Scientist: The binder covers a patch of helix, strand and loop on an SCP2 domain-containing protein from Motiliproteus. It is a nanobody, and both chains are numbered sequentially.

Target: MSQIRALFENLESRFKPSASTDLTAVFQYQLKEGEHFHFDINNGQCTLGEGIHESPSVTMKMKFDTLKKLSNGELDGMKALMFGKLKVSGDMMLASRLPHLFPLKR

Starting nanobody: QVQLVESGGGLVQAGGSLRLSCAASGSIKGVFLMGWYRQAPGKQREVVATSTSSGLTYYADSVKGRFTISRDNDKNTVDLQMNNLKPEDTADYYCRALILGANGLWEDYWGQGTQVTVSS

This is the structural model for those sequences.
């Protein structure tokens, strides 16, 4: 199991269903190391998928090190965006919900 | 379709100044982030200065006090005034913009780059 998959499984375990009420969206992650994952969120349910989804709602591109820092709170999303470590396409407002959907605590 | 066009690069002696300019054109409904990034040969690309539409500004420590970012939200332009240039500022400089297109989706755009060379 790769360190990258393990991090996404940890993120999945932190999913907060109450933060996803009435949300249907696919959050696509594309890592520069060549591994890609997505969360398919459907009204309180979250499914981790591997690869590139055919119709993502928002796509986030970054290096794995950046994802690690975002996931542990060492780097906030706005700073990652401004530093050029995070690239976003699609529905950017959905990306702003990620800290509520996957909070730092379990 | 959106295009970013950079200008203002060139050769300058240490201690000199240059002004880089970048214009975003095309079907643009909004621009959130504009900024300048640079990449020297054999190094990773790094942020130089960025500005959001709300006025949030960031400067890399290596350029604070020497470089000034400014943007014109009406014209969708961002400029970088570079003063007291040093040889270590030599790099390809890239404009970046996070833009809301006519399709209602945000996209991250990068220019083709402009070379800045600072000679001793």
């Amino acid at each position: 199991m790769s360190q990258i998959r393990a991090l996404f499984e940890n993120l999945e375990s932190r999913f907060k269903p109450s933060a996803s009420t009435d949300l249907t969206a696919v959050f696509q992650y594309q890592l520069k190391e060549g591994e890609h994952f997505h969360f398919d969120i459907n009204n309180g349910q979250c499914t981790l998928g591997e690869g590139i989804h055919e119709s993502p709602s928002v796509t986030m591109k970054m290096k794995f090190d950046t994802l690690k820092k975002l996931s542990n709170g060492e780097l906030d999303g706005m700073k990652a965006l401004m530093f050029g470590k995070l690239k976003v396409s699609g529905d950017m407002m959905l990306a702003s919900r990620l800290p509520h959907l996957f909070p730092l605590k379990r | 379709q959106v295009q970013l066009v950079e200008s203002g690069g060139g050769l300058v002696q240490a201690g000199g100044s240059l002004r880089l300019s970048c214009a975003a054109s095309g079907s643009i409904k909004g621009v959130f982030l504009m900024g300048w990034y640079r990449q020297a040969p054999g190094k990773q690309r790094e942020v130089v200065a960025t500005s959001t539409s709300s006025g949030l500004t960031y400067y890399a420590d290596s350029v604070k006090g020497r470089f000034t970012i400014s943007r014109d939200n009406d014209k969708n332009t961002v400029d970088l005034q570079m003063n007291n240039l040093k040889p270590e500022d030599t790099a390809d400089y890239y404009c970046r913009a996070l833009i809301l297109g006519a399709n209602g989706l945000w996209e991250d755009y990068w220019g083709q780059g402009t070379q800045v060379t600072v000679s001793s």

What is that surface like?

Colleague: The target offers hydrophobic M78, L81, M82, F83 and M92, beside a strand running from K87 toward G90. Substitutions are always in the nanobody, and the residues they touch are the target's. All structures and effects here are computational estimates, not measurements.

Scientist: Take F32R, L56P, T57V and W106R together. F32 in CDR1 rests on M78, L81 and M92. In CDR2, L56 touches M82 and T57 grazes it. W106 in CDR3 lies against M92 and shares a backbone hydrogen bond with G90.

Colleague: The design ranks far lower, with no reliable pose. Putting charges on hydrophobic contacts is probably costly, though no single substitution can be blamed.

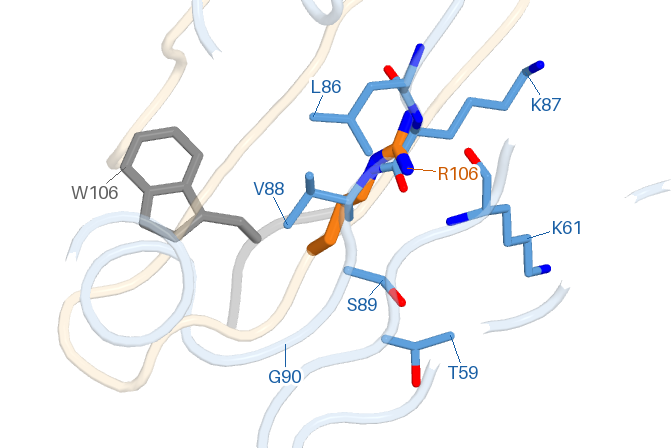
W106R overlaid on the parent's pose near target K87 to G90, with the old side chain gray, the new orange and target residues blue. Throughout, dashed lines are the polar contacts of just the one model drawn; some don't hold up in repeat predictions, and the text doesn't count them.

Scientist: What about F32M alone, at the contact with M78, L81 and M92?

Colleague: The predicted effect is negative, and the docking becomes uncertain. Methionine is hydrophobic, but its flexible chain may not replace a flat ring.

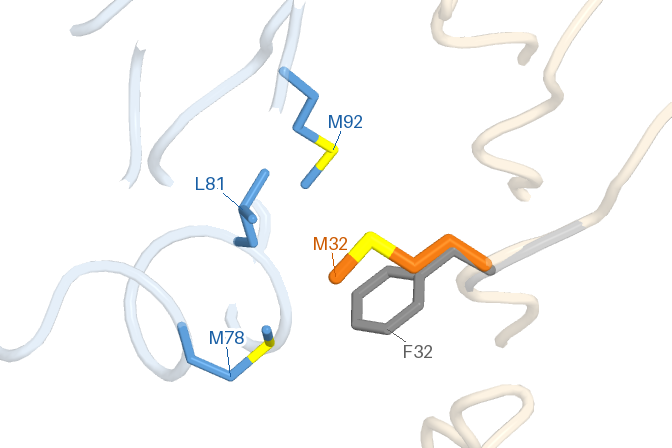
F32M with target M78, L81 and M92.

Scientist: And W106L, where tryptophan meets G90 and M92?

Colleague: Predicted affinity falls sharply, and no dependable pose emerges. Leucine has the same backbone, so the loss presumably comes from the missing aromatic surface.

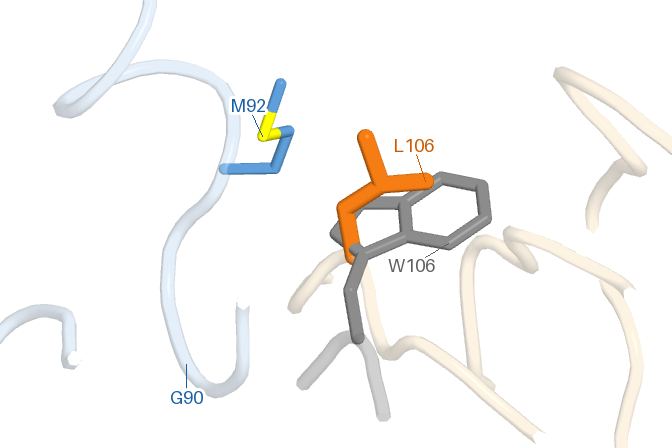
W106L with target G90 and M92.

Scientist: Next door, L105 sits against G90. What does L105R do?

Colleague: It is predicted to strengthen binding, and this design becomes the parent. Arginine keeps the G90 contact, while nanobody E107 gains a hydrogen bond to target S89. A long side chain with a polar tip may suit this loop, which includes the acidic D91.

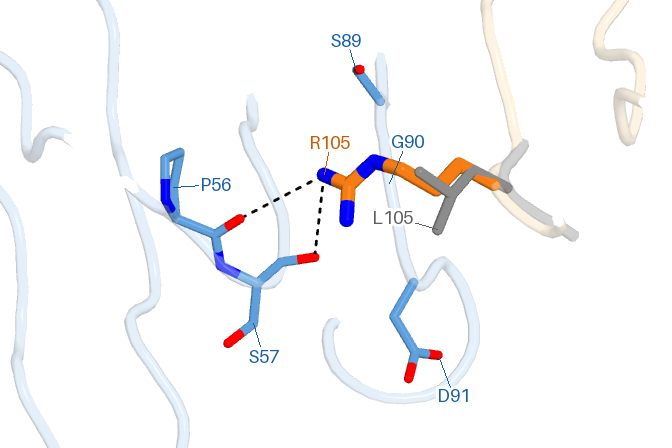
L105R with target P56, S57 and S89 to D91.

Scientist: Now T52I, L56R, A102L and W106Y. T52 in CDR2 and L56 both touch M82, A102 in CDR3 has no lasting contact, and W106 meets G90 and M92.

Colleague: This ranks higher, so all four carry forward. I52 and R56 still touch M82, L102 stays off the target, and Y106 preserves tryptophan's contacts. E107 loses its bond to S89, while R105 in this parent hydrogen-bonds to the backbone of target P56 and S57. Isoleucine may suit methionine better than threonine does, but the credit cannot be divided.

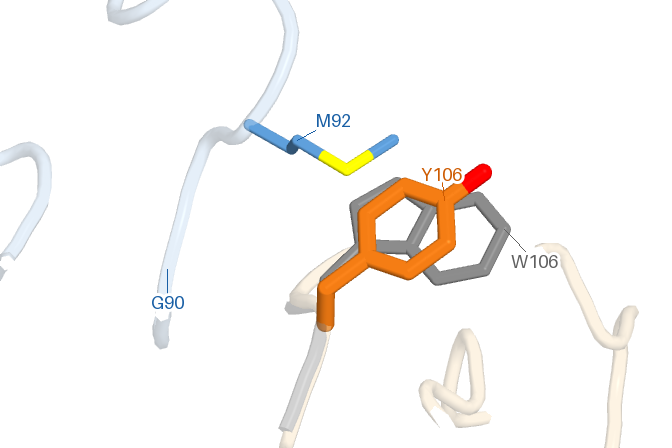
W106Y with target G90 and M92.

Scientist: How does F32L fare against the ring's partners, M78, L81 and M92?

Colleague: Predicted affinity falls. Leucine keeps M92 but loses M78 and L81, apparently too small to span the patch.

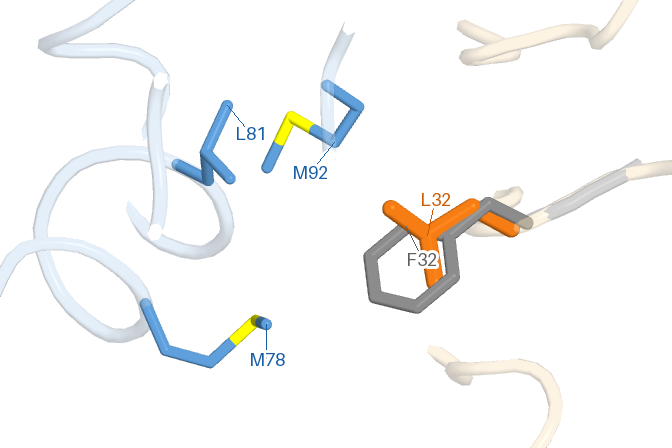
F32L with target M78, L81 and M92.

Scientist: Suppose F32L comes with T57L, Y58E and R105L. F32 spans that patch, T57 grazes M82, Y58 in CDR2 leans on F83, and R105 reaches target P56, S57 and G90.

Colleague: The predicted effect is strongly negative. L32 again keeps only M92, and L57 still just brushes M82. E58 puts a charge against M82 and F83, while L105 touches G90 and D91 without arginine's hydrogen bonds. Several losses probably add up.

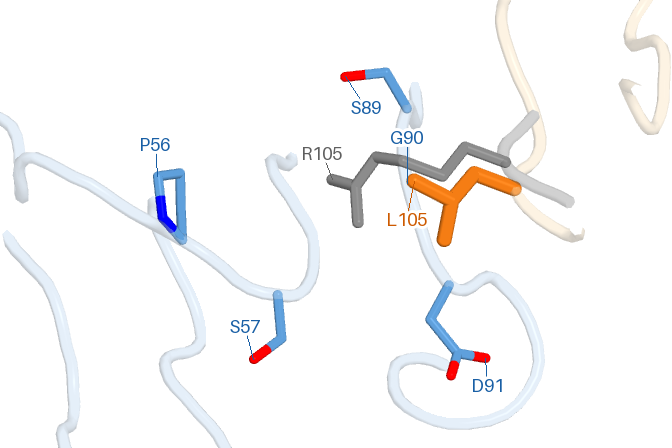
R105L with target P56, S57 and S89 to D91.

Scientist: L33 in CDR1 contacts L81 and M82. What happens with L33V?

Colleague: The design ranks lower. Valine hardly reaches either residue, and nanobody L98 loses M92, although E107 regains its bond to S89. The shorter side chain likely loosens the hydrophobic packing.

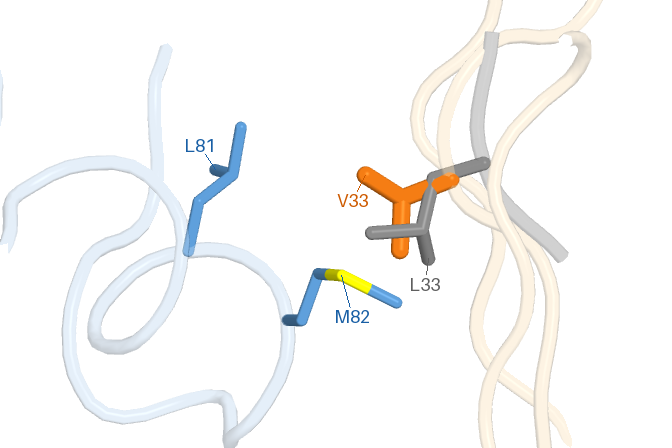
L33V with target L81 and M82.

Scientist: Consider F32W, L33W, Y58K and L98I. F32 and L33 cover M78, L81, M82 and M92 between them, Y58 meets F83, and L98 in CDR3 touches L81 and M92.

Colleague: That combination is predicted to weaken binding greatly, and its placement is unresolved. Adjacent tryptophans might crowd the patch, but the other substitutions could matter as much.

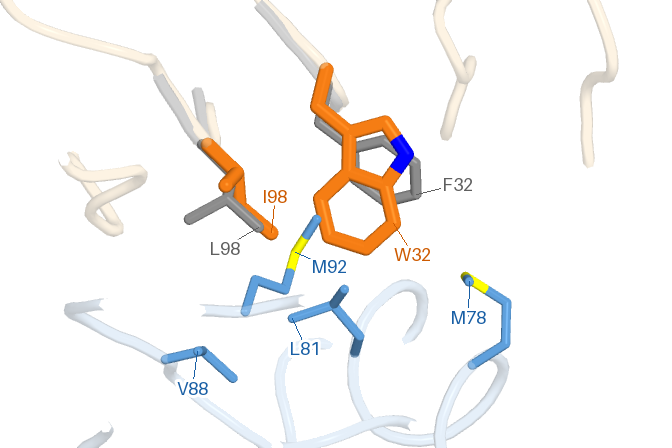
F32W and L98I overlaid on the parent's pose, with target M78, L81, V88 and M92.

Scientist: R96 in CDR3 hydrogen-bonds to the backbone of L81 and L86. What about R96Q?

Colleague: Predicted affinity rises, giving a new parent. Glutamine gives up those bonds and only brushes K87, but its neighbours adjust. Framework Y37 leaves M82 and G84 to hydrogen-bond with K87, T50 in CDR2 bonds to the M82 backbone, and Y58 gains contact with M82. Nanobody D108 loses its contact with K87. Removing a positive charge near that lysine may help, as may the repacking.

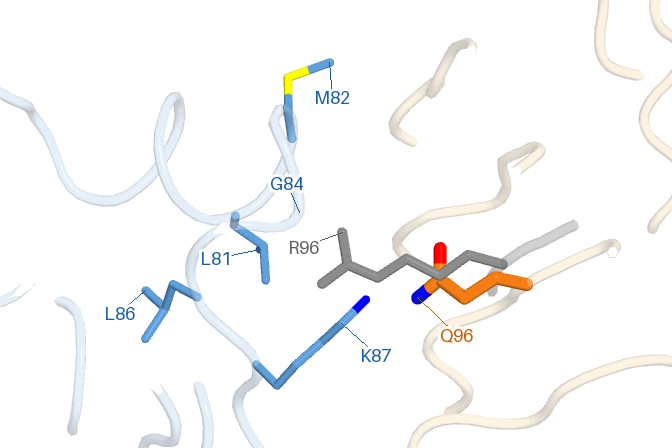
R96Q with target L81, M82, G84, L86 and K87.

Scientist: Then T50N, I52L, Y58T and L98F? T50 bonds to and rests on M82, I52 touches M78 and M82, Y58 covers M82 and F83, and L98 meets L81 and M92.

Colleague: It ranks much lower, without a trustworthy pose. Reshaping so much around M82 while enlarging position 98 may spoil the fit, but the causes are inseparable.

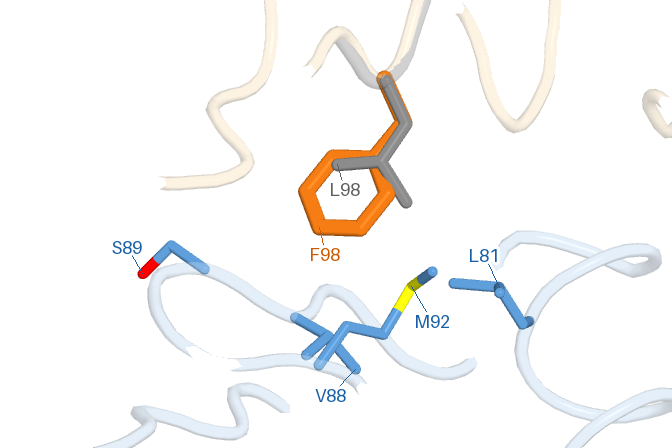
L98F overlaid on the parent's pose, with target L81, V88, S89 and M92.

Scientist: What does Y58F do to the contact with M82 and F83?

Colleague: The predicted effect is neutral, so the parent keeps tyrosine. Phenylalanine touches both residues, suggesting that the hydroxyl contributes little.

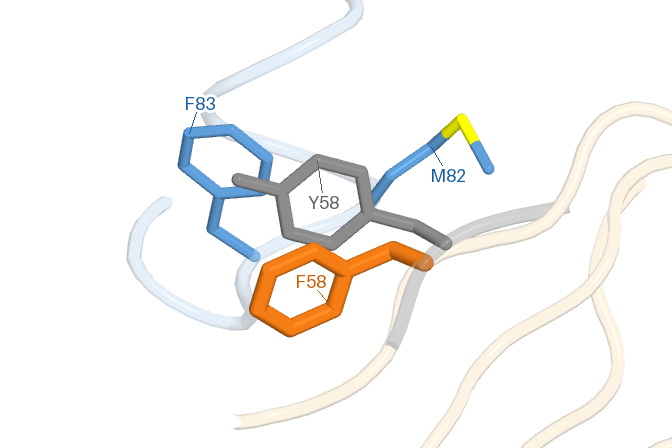
Y58F with target M82 and F83.

Scientist: R105 touches G90 and bonds to the backbone of target P56 and S57. What about R105S?

Colleague: It is predicted to weaken binding. Serine hydrogen-bonds to the G90 backbone instead, and is probably too short to reach the other loop.

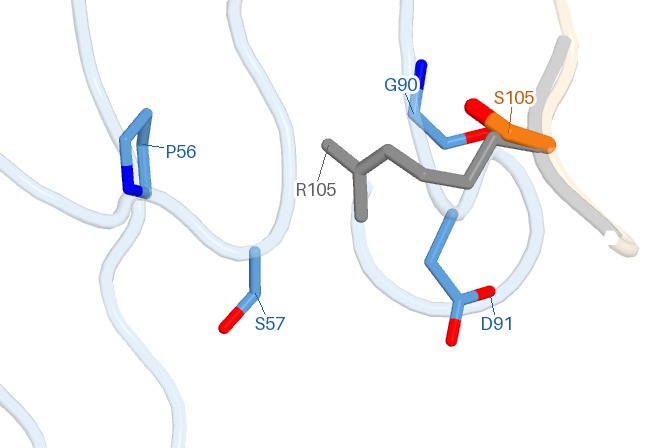
R105S with target P56, S57, G90 and D91.

Scientist: And R105Q, replacing that same arginine between the two loops?

Colleague: This also ranks lower. Glutamine touches G90 and bonds to the D91 backbone, but misses P56 and S57. Polarity alone seems insufficient without arginine's reach or charge.

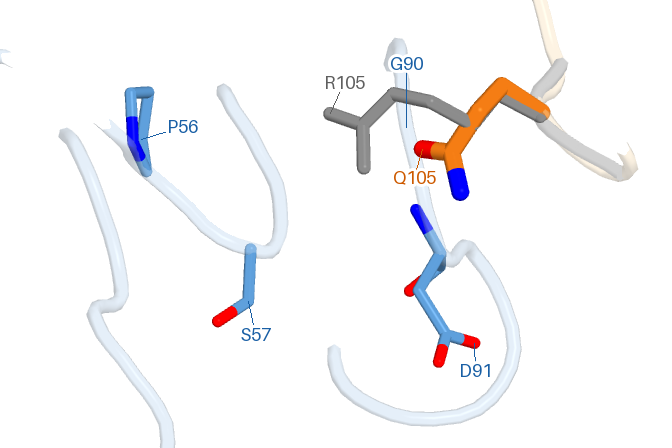
R105Q with target P56, S57, G90 and D91.

Scientist: Combine I52R, Y58F, R105Q and Y106P. I52 and Y58 sit along M78, M82 and F83, R105 bridges the loops, and Y106 meets M92 and bonds to G90.

Colleague: Predicted affinity falls steeply, and the pose is uncertain. Proline has neither an aromatic ring nor a backbone NH, and R52 brings charge toward the methionines. Either could add to the cost R105Q shows alone.

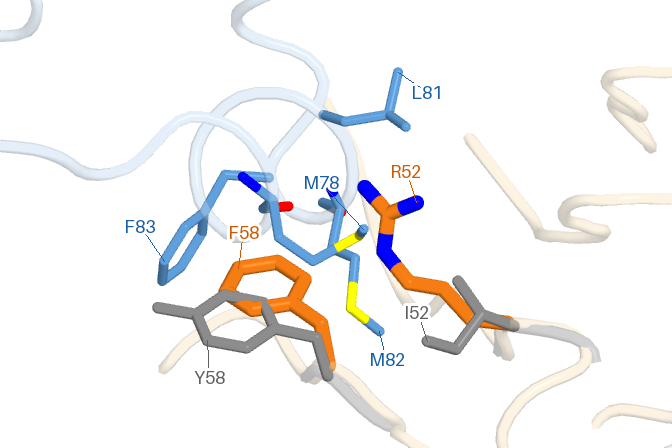
I52R and Y58F overlaid on the parent's pose, with target M78 and L81 to F83.

Scientist: How about F32I, Y58V, R105Y and Y106V? The old rings cover M78, L81, M82, F83 and M92, and R105 links target P56 and S57 with G90.

Colleague: The design ranks far lower, with no convincing docking. Swapping rings for small branched side chains plausibly removes too much packing surface, and the arginine goes too.

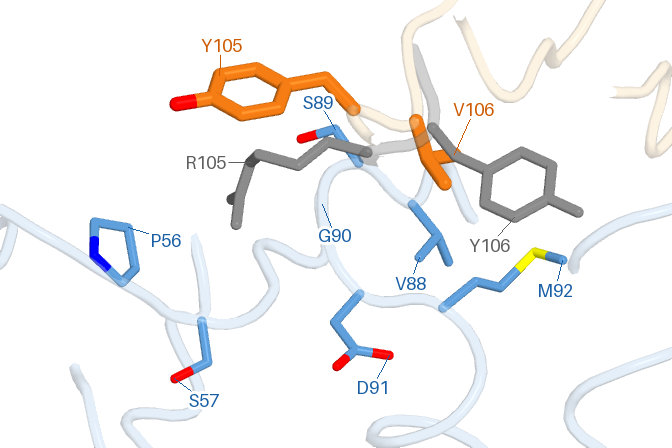
Y106V and R105Y overlaid on the parent's pose, with target P56, S57 and V88 to M92.

Scientist: What about L98V alone, where leucine touches L81 and M92?

Colleague: The predicted effect is large and negative. Valine loses L81 and scarcely meets M92. One carbon fewer apparently leaves a gap in the middle of the interface.

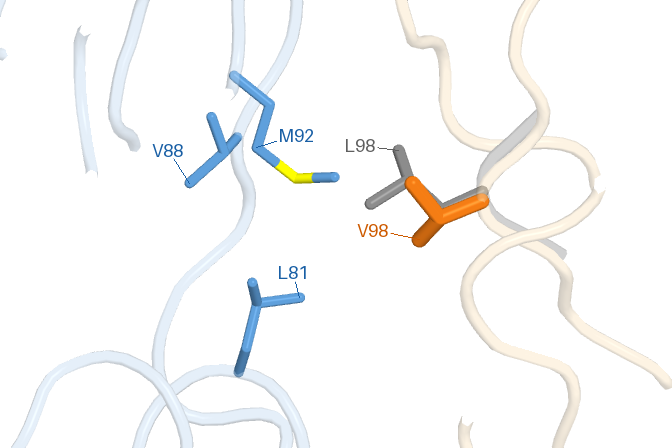
L98V with target L81, V88 and M92.

Scientist: S51 in CDR2 has no consistent target contact. And S51G?

Colleague: It ranks about level, and the parent stays. Glycine makes no steady contact either, which probably explains the indifference.

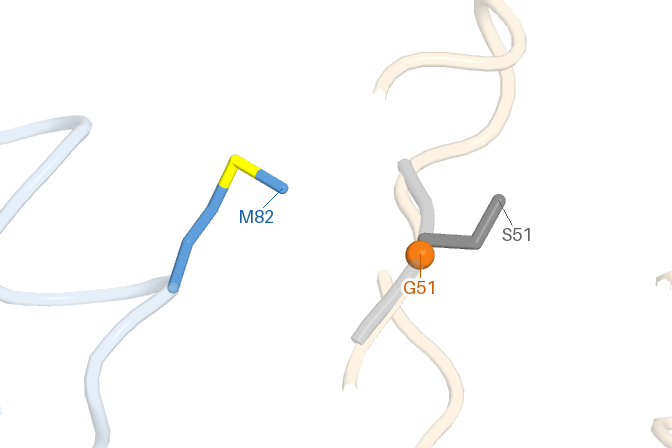
S51G with target M82.

Scientist: Take L33I, S51L, I52M and Y58K. L33 touches L81 and M82, S51 has no partner, I52 meets M78 and M82, and Y58 covers M82 and F83.

Colleague: These are predicted to weaken binding markedly, leaving no credible pose. Lysine may be a poor replacement for the ring, though altered shapes at the other positions could contribute.

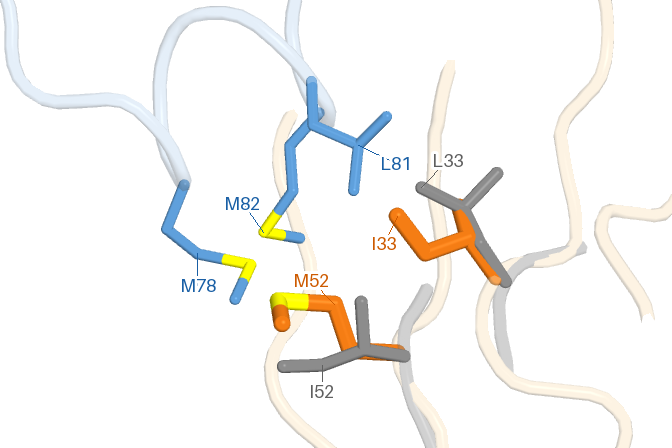
L33I and I52M overlaid on the parent's pose, with target M78, L81 and M82.

Scientist: Which design comes out best overall?

Colleague: The one carrying T52I, L56R, R96Q, A102L, L105R and W106Y. It ranks far higher than the start, with a confidently predicted interface.

Final nanobody: QVQLVESGGGLVQAGGSLRLSCAASGSIKGVFLMGWYRQAPGKQREVVATSISSGRTYYADSVKGRFTISRDNDKNTVDLQMNNLKPEDTADYYCQALILGLNGRYEDYWGQGTQVTVSS

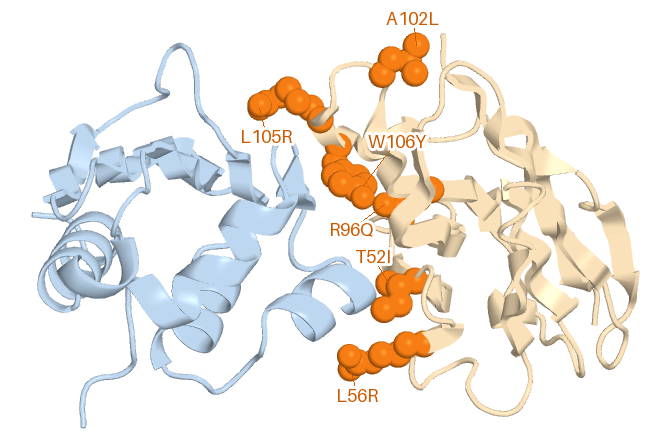
The final complex, with the target pale blue, the nanobody pale orange and the side chains that differ from the start as orange spheres.

Scientist: So what does this target want from a binder?

Colleague: The predictions favor close hydrophobic packing over the target's M78, L81, M82, F83 and M92. On the nanobody, that means phenylalanine at 32, leucines at 33 and 98, and an aromatic at 106, whose backbone pairs with target G90. Tyrosine or phenylalanine serves at 58. T50, I52 and R56 surround target M82, though their separate contributions are unknown.

On the polar side, they favor arginine at 105, reaching the backbone of target P56 and S57, and neutral glutamine at 96, with Y37 bonding to target K87. They argue against shortening the leucines, removing the rings at 32 or 106, or giving up R105. New charges at 32, 52, 58 or 106 also look risky, although that evidence comes only from combined substitutions.